The target was bacterial free methionine-R-sulfoxide reductase.

Target sequence: MIAPHLAQPLLQEAEAILHGDAPLNTRLQQLMQHLHDRLPHYHWVGIYWLEGDTLVLGPYVGPPTEHVRIPVGRGVCGTAVAENANQIVRDVRERENYLACNLETRSEIVVLIRHPDTGAIIGQIDVDGTEVGAFDESDEAFLEAIAGLIAHGVHSRRTAR

Starting minibinder sequence: PLSPAEEAALDRYLRAVALRRNGYRLRHRYKKSGRMTDTVRDVIEAMLRRSREQRKAYFASRQ

Co-folded model of the target and the binder:
Amino acid sequence: MIAPHLAQPLLQEAEAILHGDAPLNTRLQQLMQHLHDRLPHYHWVGIYWLEGDTLVLGPYVGPPTEHVRIPVGRGVCGTAVAENANQIVRDVRERENYLACNLETRSEIVVLIRHPDTGAIIGQIDVDGTEVGAFDESDEAFLEAIAGLIAHGVHSRRTAR
Amino acid sequence: PLSPAEEAALDRYLRAVALRRNGYRLRHRYKKSGRMTDTVRDVIEAMLRRSREQRKAYFASRQ
Repeated sequence: MIAPHLAQPLLQEAEAILHGDAPLNTRLQQLMQHLHDRLPHYHWVGIYWLEGDTLVLGPYVGPPTEHVRIPVGRGVCGTAVAENANQIVRDVRERENYLACNLETRSEIVVLIRHPDTGAIIGQIDVDGTEVGAFDESDEAFLEAIAGLIAHGVHSRRTAR
Repeated sequence: PLSPAEEAALDRYLRAVALRRNGYRLRHRYKKSGRMTDTVRDVIEAMLRRSREQRKAYFASRQ
């Protein structure tokens, strides 16, 4: 859950990071680090990019994972793509289609990153928590805002000049 | 042609426009689904406020 009045400063800070001059991947790594540092329930936070029918791990912060490539339809992340819908999993141990990567993980939220013009899925933000029920619609709304900022950054007119 | 500074400013403006569009989309979604909590409303209002501030700053910088 995102505490009241935290969204404004977090969005401002996220915009500042994404408007920086570093390469995009470095800015995204900084953003993942910032979310992890500011939000205690974001134990693992990262991006997967959709490449064909496979989600490929991008920038992340948290315990190491072996799930570098996830097929569409597998696990919570793959289900988000297959169903074309965000996923809020209250208790991962109650899911048949859960890919266990960390023993500490109890809950998960996946928010799709969509092309700003077409709505096509280009990736997702994946967040794991150590408490059952760590995420709700406030996290979804916040991560949708972050996903929109990321999507615009990926498709920005700012090119090497 | 735009200078690098002018391109950066335009990029921030276009991001602000996209932020507004996304804020309206989320507001519609959460109202329709009946999941508009106070915290969700705070997130959406933060998006719309940020967009407005950045769009105003862009036009102020050009005047």

All structures and binding outcomes here were computed, and none was measured in an experiment.

## Asp11 to tyrosine

Tyrosine in place of Asp11 loosened the binder's predicted hold compared with the starting design, the first baseline. On binder helix 1, aspartate had hydrogen-bonded to target Ser156. Tyrosine instead lay against target Arg157 and bonded to its backbone, apparently a poor exchange.

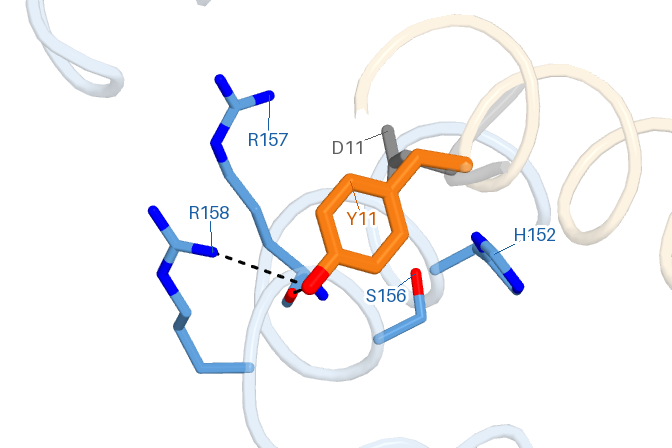
Tyrosine (orange) in place of binder Asp11 (gray), with target His152, Ser156, Arg157 and Arg158 in blue. Throughout, dashed lines are the polar contacts of just the one model drawn; the text goes by what most predictions agree on, which may be fewer bonds.

## Ala46 to glutamine

With glutamine in place of Ala46, predicted affinity fell sharply. This alanine on binder helix 2 had rested against target Ala7 and Gln8. Glutamine kept only Gln8, and binder Val43 also lost target Ala7, suggesting that the longer side chain disrupted a close fit between helices.

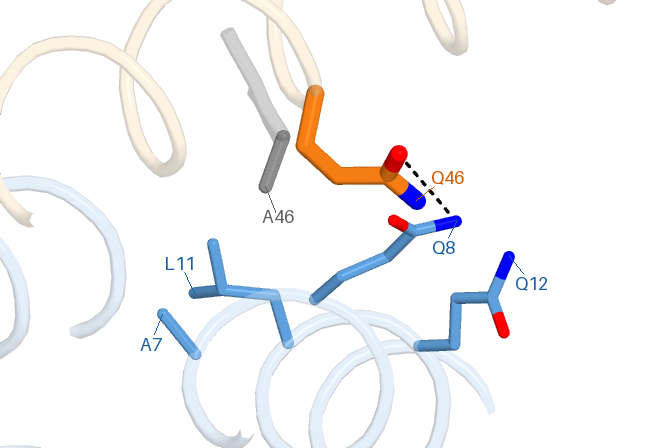
Glutamine in place of binder Ala46, with target Ala7, Gln8, Leu11 and Gln12.

## Met47 to isoleucine

Isoleucine in place of Met47 left modelled binding essentially as it was. The branched side chain on helix 2 kept methionine's contact with target Ala145 and added target Leu11. Either hydrophobic residue seemed to suit this patch, and methionine stayed.

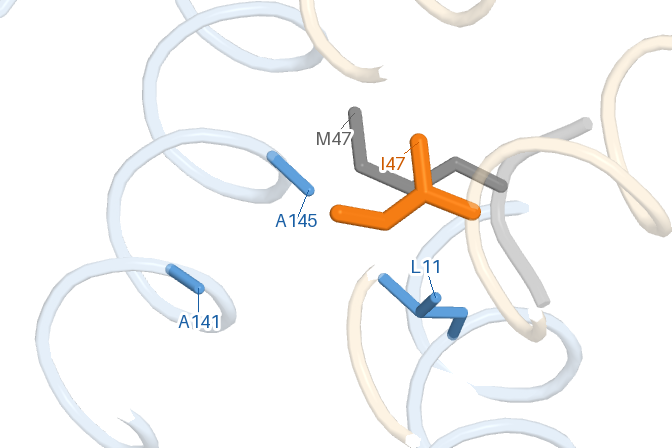
Isoleucine in place of binder Met47, with target Leu11, Ala141 and Ala145.

## Leu10 to tyrosine

Tyrosine in place of Leu10 left the predicted hold about level with the baseline. Neither residue made lasting contact with the target from this helix 1 position, so the ring probably had little to act on.

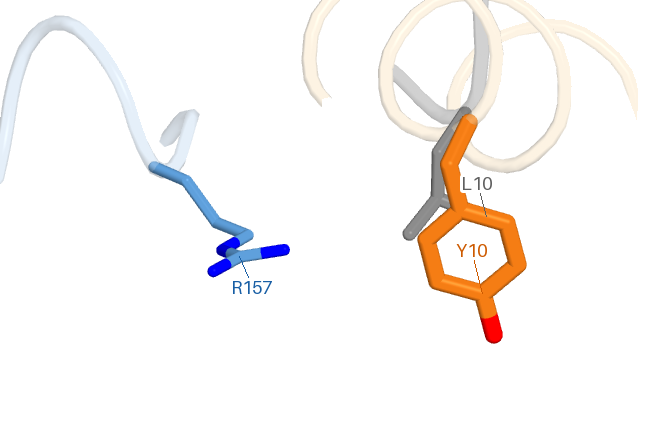
Tyrosine in place of binder Leu10, with target Arg157.

## Leu26 to arginine

With arginine in place of Leu26, computed affinity dropped far below the baseline. Leucine on helix 1 had pressed against target Glu144, whereas this candidate could not be placed reliably on the target. Despite the nearby acid, the site may have lacked room for a long, charged side chain.

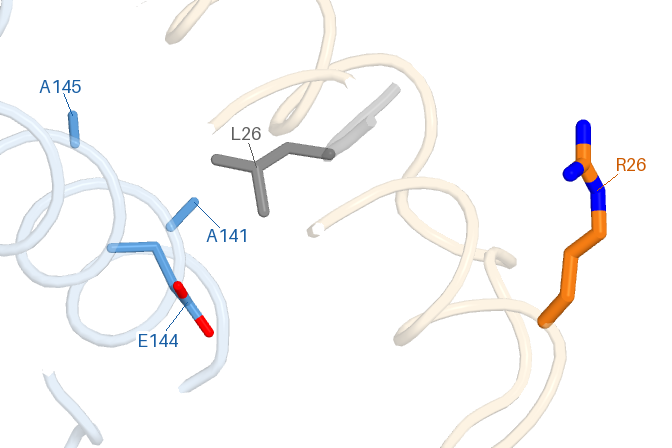
Arginine in place of binder Leu26, laid onto the earlier design's pose, with target Ala141, Glu144 and Ala145.

## Asp42 to alanine

Alanine in place of Asp42 greatly boosted predicted binding, and this candidate became the baseline. Aspartate on helix 2 had only grazed target Pro4 and His5, while alanine settled against Pro4. Binder Thr39 also reached that proline, and binder Arg15 gained a hydrogen bond to the backbone of target Leu18. A methyl group probably suited the nonpolar proline ring better than a carboxylate, which is costly to strip of water. Alanine may also have steadied the helix.

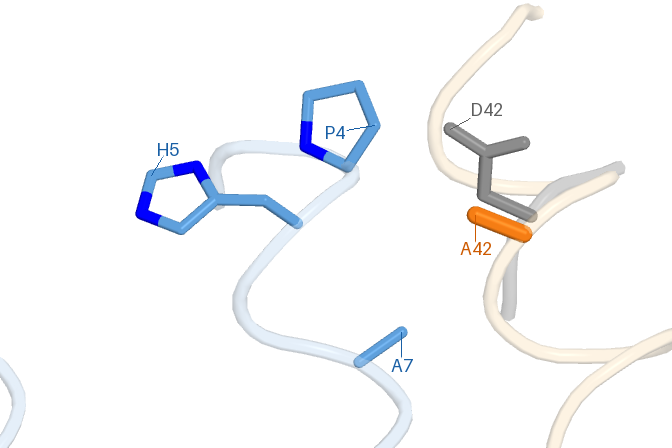
Alanine in place of binder Asp42, with target Pro4, His5 and Ala7.

## Arg50 to proline

Proline in place of Arg50 left the modelled hold looser than the new baseline's. Arginine on helix 2 had lain along target Gln8, Gln12 and Glu15, forming a salt bridge with the last. Proline kept none of this, and binder Ala46 lost target Ala7. Lacking a backbone amide hydrogen, proline may also have distorted the helix.

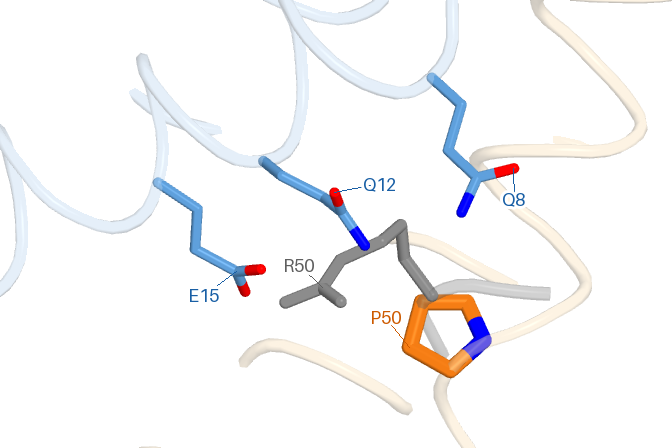
Proline in place of binder Arg50, with target Gln8, Gln12 and Glu15.

## Arg50 to lysine

With lysine in place of Arg50, predicted affinity was maintained. Lysine preserved the salt bridge to target Glu15 but gave up target Gln8 and Gln12, suggesting that those contacts were dispensable here. Arginine stayed in the baseline.

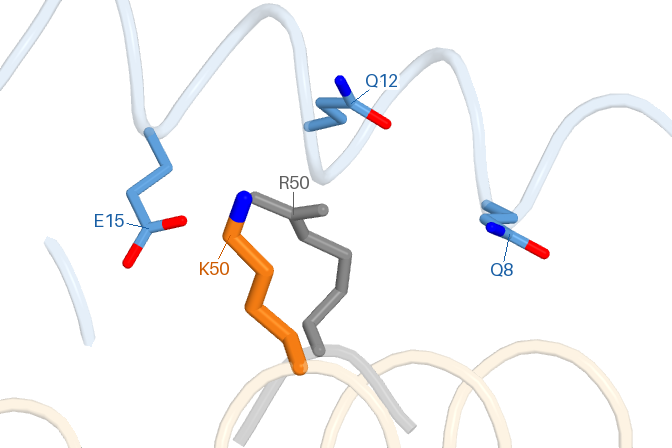
Lysine in place of binder Arg50, with target Gln8, Gln12 and Glu15.

## Leu26 to phenylalanine

Phenylalanine in place of Leu26 greatly reduced computed binding. No trustworthy arrangement of the complex emerged to compare with leucine's fit against target Glu144. Since a hydrophobic ring failed as arginine had, size or shape seemed a likelier constraint than charge alone.

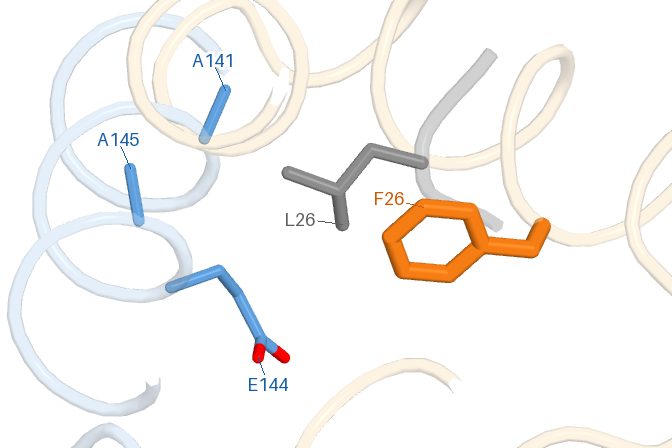
Phenylalanine in place of binder Leu26, laid onto the earlier design's pose, with target Ala141, Glu144 and Ala145.

## Thr39 to glycine

Glycine in place of Thr39 tightened the predicted hold and was carried forward alongside Ala42. Near the start of helix 2, threonine had leaned on target Pro4, whereas glycine only brushed target Ile2, Pro4 and Ser138. Binder Asn22 also lost its hydrogen bond to the backbone of target Glu144. These contacts did not explain the gain, though removing the side chain may have eased crowding.

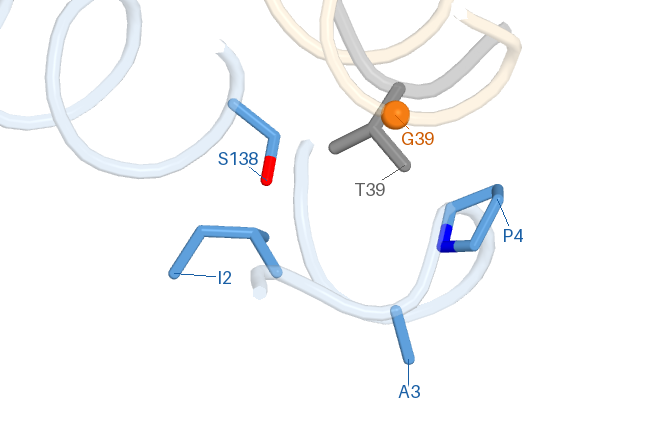
Glycine in place of binder Thr39, with target Ile2, Ala3, Pro4 and Ser138.

## Ala42 to leucine

With leucine in place of Ala42, modelled affinity stayed near the baseline, and alanine was retained. Both side chains met target Pro4. This fitted the idea that the position favored a nonpolar residue over aspartate, with no reward for extra bulk.

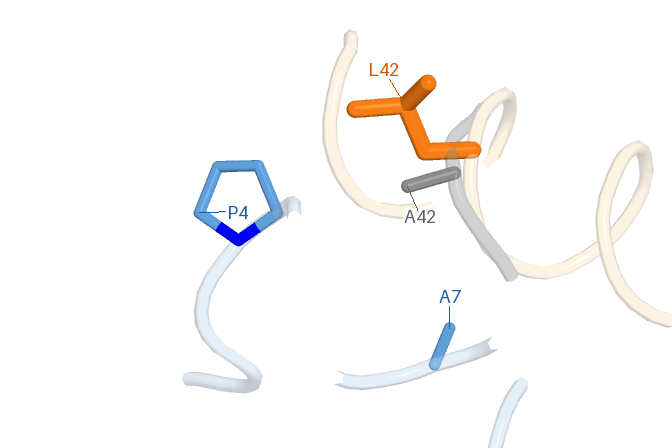
Leucine in place of binder Ala42, with target Pro4 and Ala7.

## Ala8 to leucine

Leucine in place of Ala8 made essentially no difference to predicted binding. Early in helix 1, alanine had scarcely reached target Arg158, while leucine rested against it. The added contact may have been too exposed to matter.

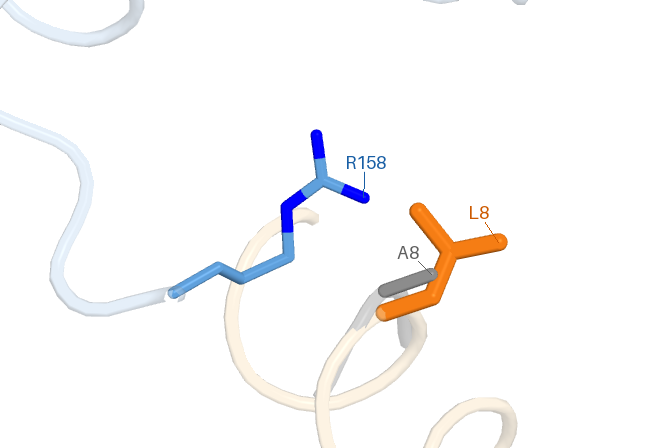
Leucine in place of binder Ala8, with target Arg158.

## Arg15 to alanine

Alanine in place of Arg15 made the computed hold tighter, and the substitution joined the baseline. Arginine on helix 1 had touched target His19 and His152 and hydrogen-bonded to His19; alanine kept only His152. However, binder Asp11 gained a backbone hydrogen bond to target His152 and contact with target Arg158, and binder Asn22 recovered its bond to target Glu144. The smaller residue plausibly let helix 1 seat better.

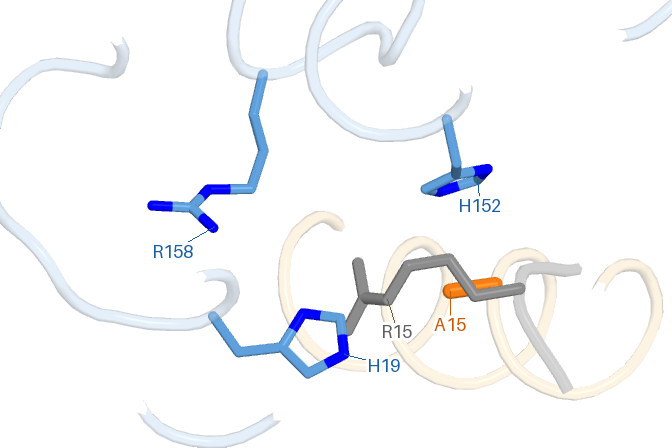
Alanine in place of binder Arg15, with target His19, His152 and Arg158.

## Asp38 to valine

With valine in place of Asp38, predicted affinity held steady. At the start of helix 2, valine turned a glancing approach to target Pro4 into direct contact. Removing an acid near that proline was thus not always useful, perhaps because this position remained open to water.

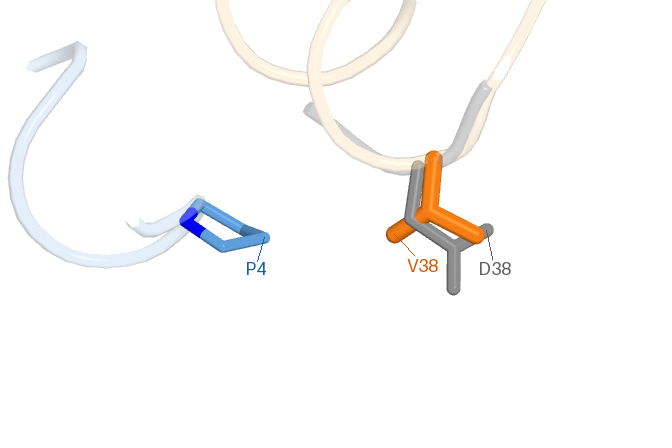
Valine in place of binder Asp38, with target Pro4.

## Arg50 to isoleucine

Isoleucine in place of Arg50 left modelled binding much as it was. In this baseline, arginine touched target Gln8, Leu11, Gln12 and Glu15. Isoleucine kept all but Gln8 and gave up the salt bridge. Binder Arg12 formed its own bridge to target Glu15, possibly compensating.

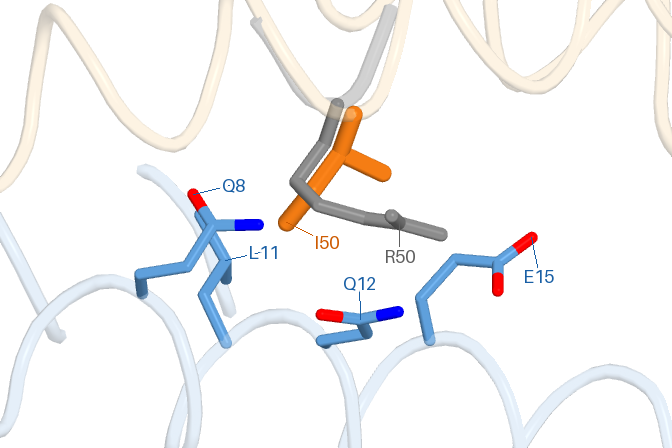
Isoleucine in place of binder Arg50, with target Gln8, Leu11, Gln12 and Glu15.

## Tyr30 to leucine

Leucine in place of Tyr30 loosened the predicted hold relative to the baseline. Late in helix 1, tyrosine had covered target Glu137 and Ala141 and hydrogen-bonded to target Glu140. Leucine hardly reached Ala141, which binder Val40 also lost. The site appeared to need the ring's reach, its hydroxyl, or both.

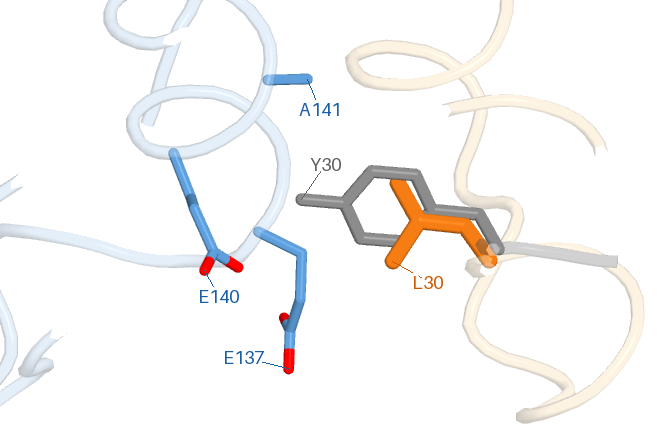
Leucine in place of binder Tyr30, with target Glu137, Glu140 and Ala141.

## Arg50 to glutamine

With glutamine in place of Arg50, computed affinity was maintained. Glutamine lost target Gln8 and Leu11 but stayed against target Gln12 and Glu15, replacing the salt bridge with a hydrogen bond. A positive charge therefore seemed unnecessary here.

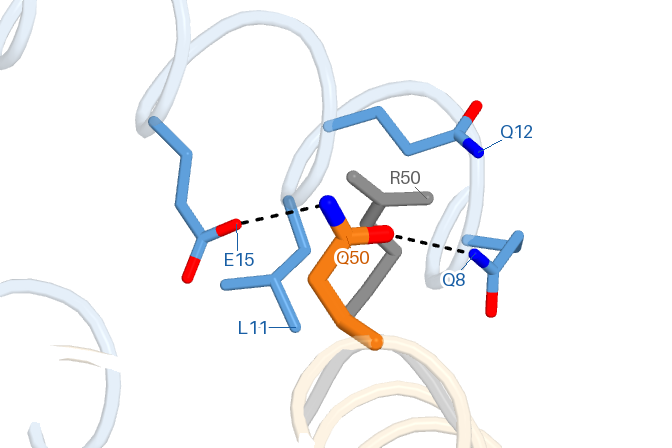
Glutamine in place of binder Arg50, with target Gln8, Leu11, Gln12 and Glu15.

## Arg50 to methionine

Methionine in place of Arg50 left predicted binding basically unchanged, so arginine again stayed. Methionine lay along target Leu11, Gln12 and Glu15 without a salt bridge. Binder Arg49 and Gln54 gained hydrogen bonds to target Gln8 and Glu15, respectively, which may have offset the loss.

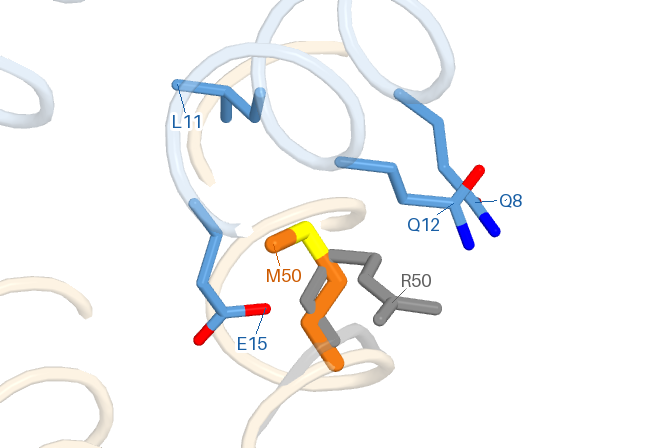
Methionine in place of binder Arg50, with target Gln8, Leu11, Gln12 and Glu15.

## Arg21 to glycine

Glycine in place of Arg21 left the modelled hold about the same and was not adopted. Arginine on helix 1 had merely skimmed target Pro116, and glycine made no lasting contact, so there was probably little to lose.

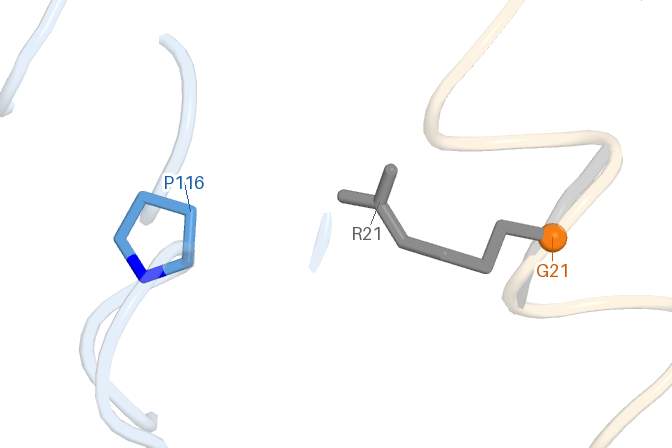
Glycine in place of binder Arg21, with target Pro116.

## The best design and what the predictions favored

The best design combined alanine in place of Arg15, glycine in place of Thr39 and alanine in place of Asp42. Its predicted binding was far better than the starting design's, and its interface was modelled with confidence.

Final sequence: PLSPAEEAALDRYLAAVALRRNGYRLRHRYKKSGRMTDGVRAVIEAMLRRSREQRKAYFASRQ

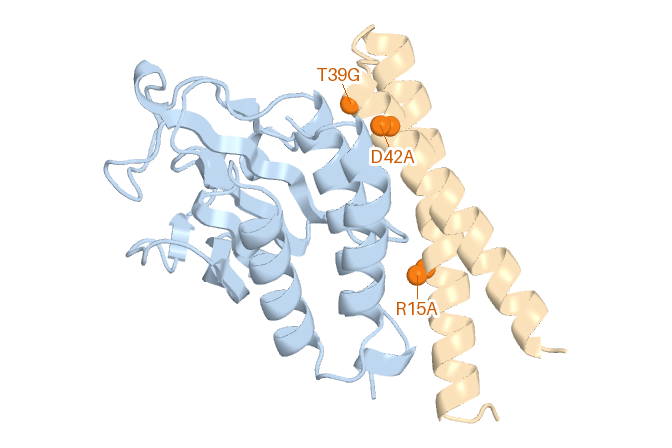
The whole final complex, with the target in pale blue, the binder in pale orange and the side chains that differ from the start as orange spheres.

The predictions favored a close fit against the target helix bearing Glu137 to Ala145, with leucine at binder position 26 and tyrosine at 30. Around them, binder Arg25, Arg29 and Arg35 paired with the target's glutamates, Asn22 bonded to its backbone, and Val40, Val43 and Met47 supplied hydrophobic contact. Of these supporting residues only Met47 was varied, and isoleucine served about as well.

Small residues were preferred elsewhere on the binder: alanine at 15 against target His152, alanine at 46 against target Ala7 and Gln8, and glycine at 39 near target Pro4. Position 42 favored a nonpolar partner for that proline, either alanine or leucine. Position 50 accepted charged, polar and hydrophobic side chains, all of which reached target Glu15.

The predictions argued against arginine or phenylalanine at binder position 26, glutamine at 46 and aspartate at 42, and less strongly against proline at 50, leucine at 30 and tyrosine at 11. Added hydrophobic contact at 8 or 38 brought no predicted benefit. Every predicted gain came from making a side chain smaller while leaving the central contacts in place.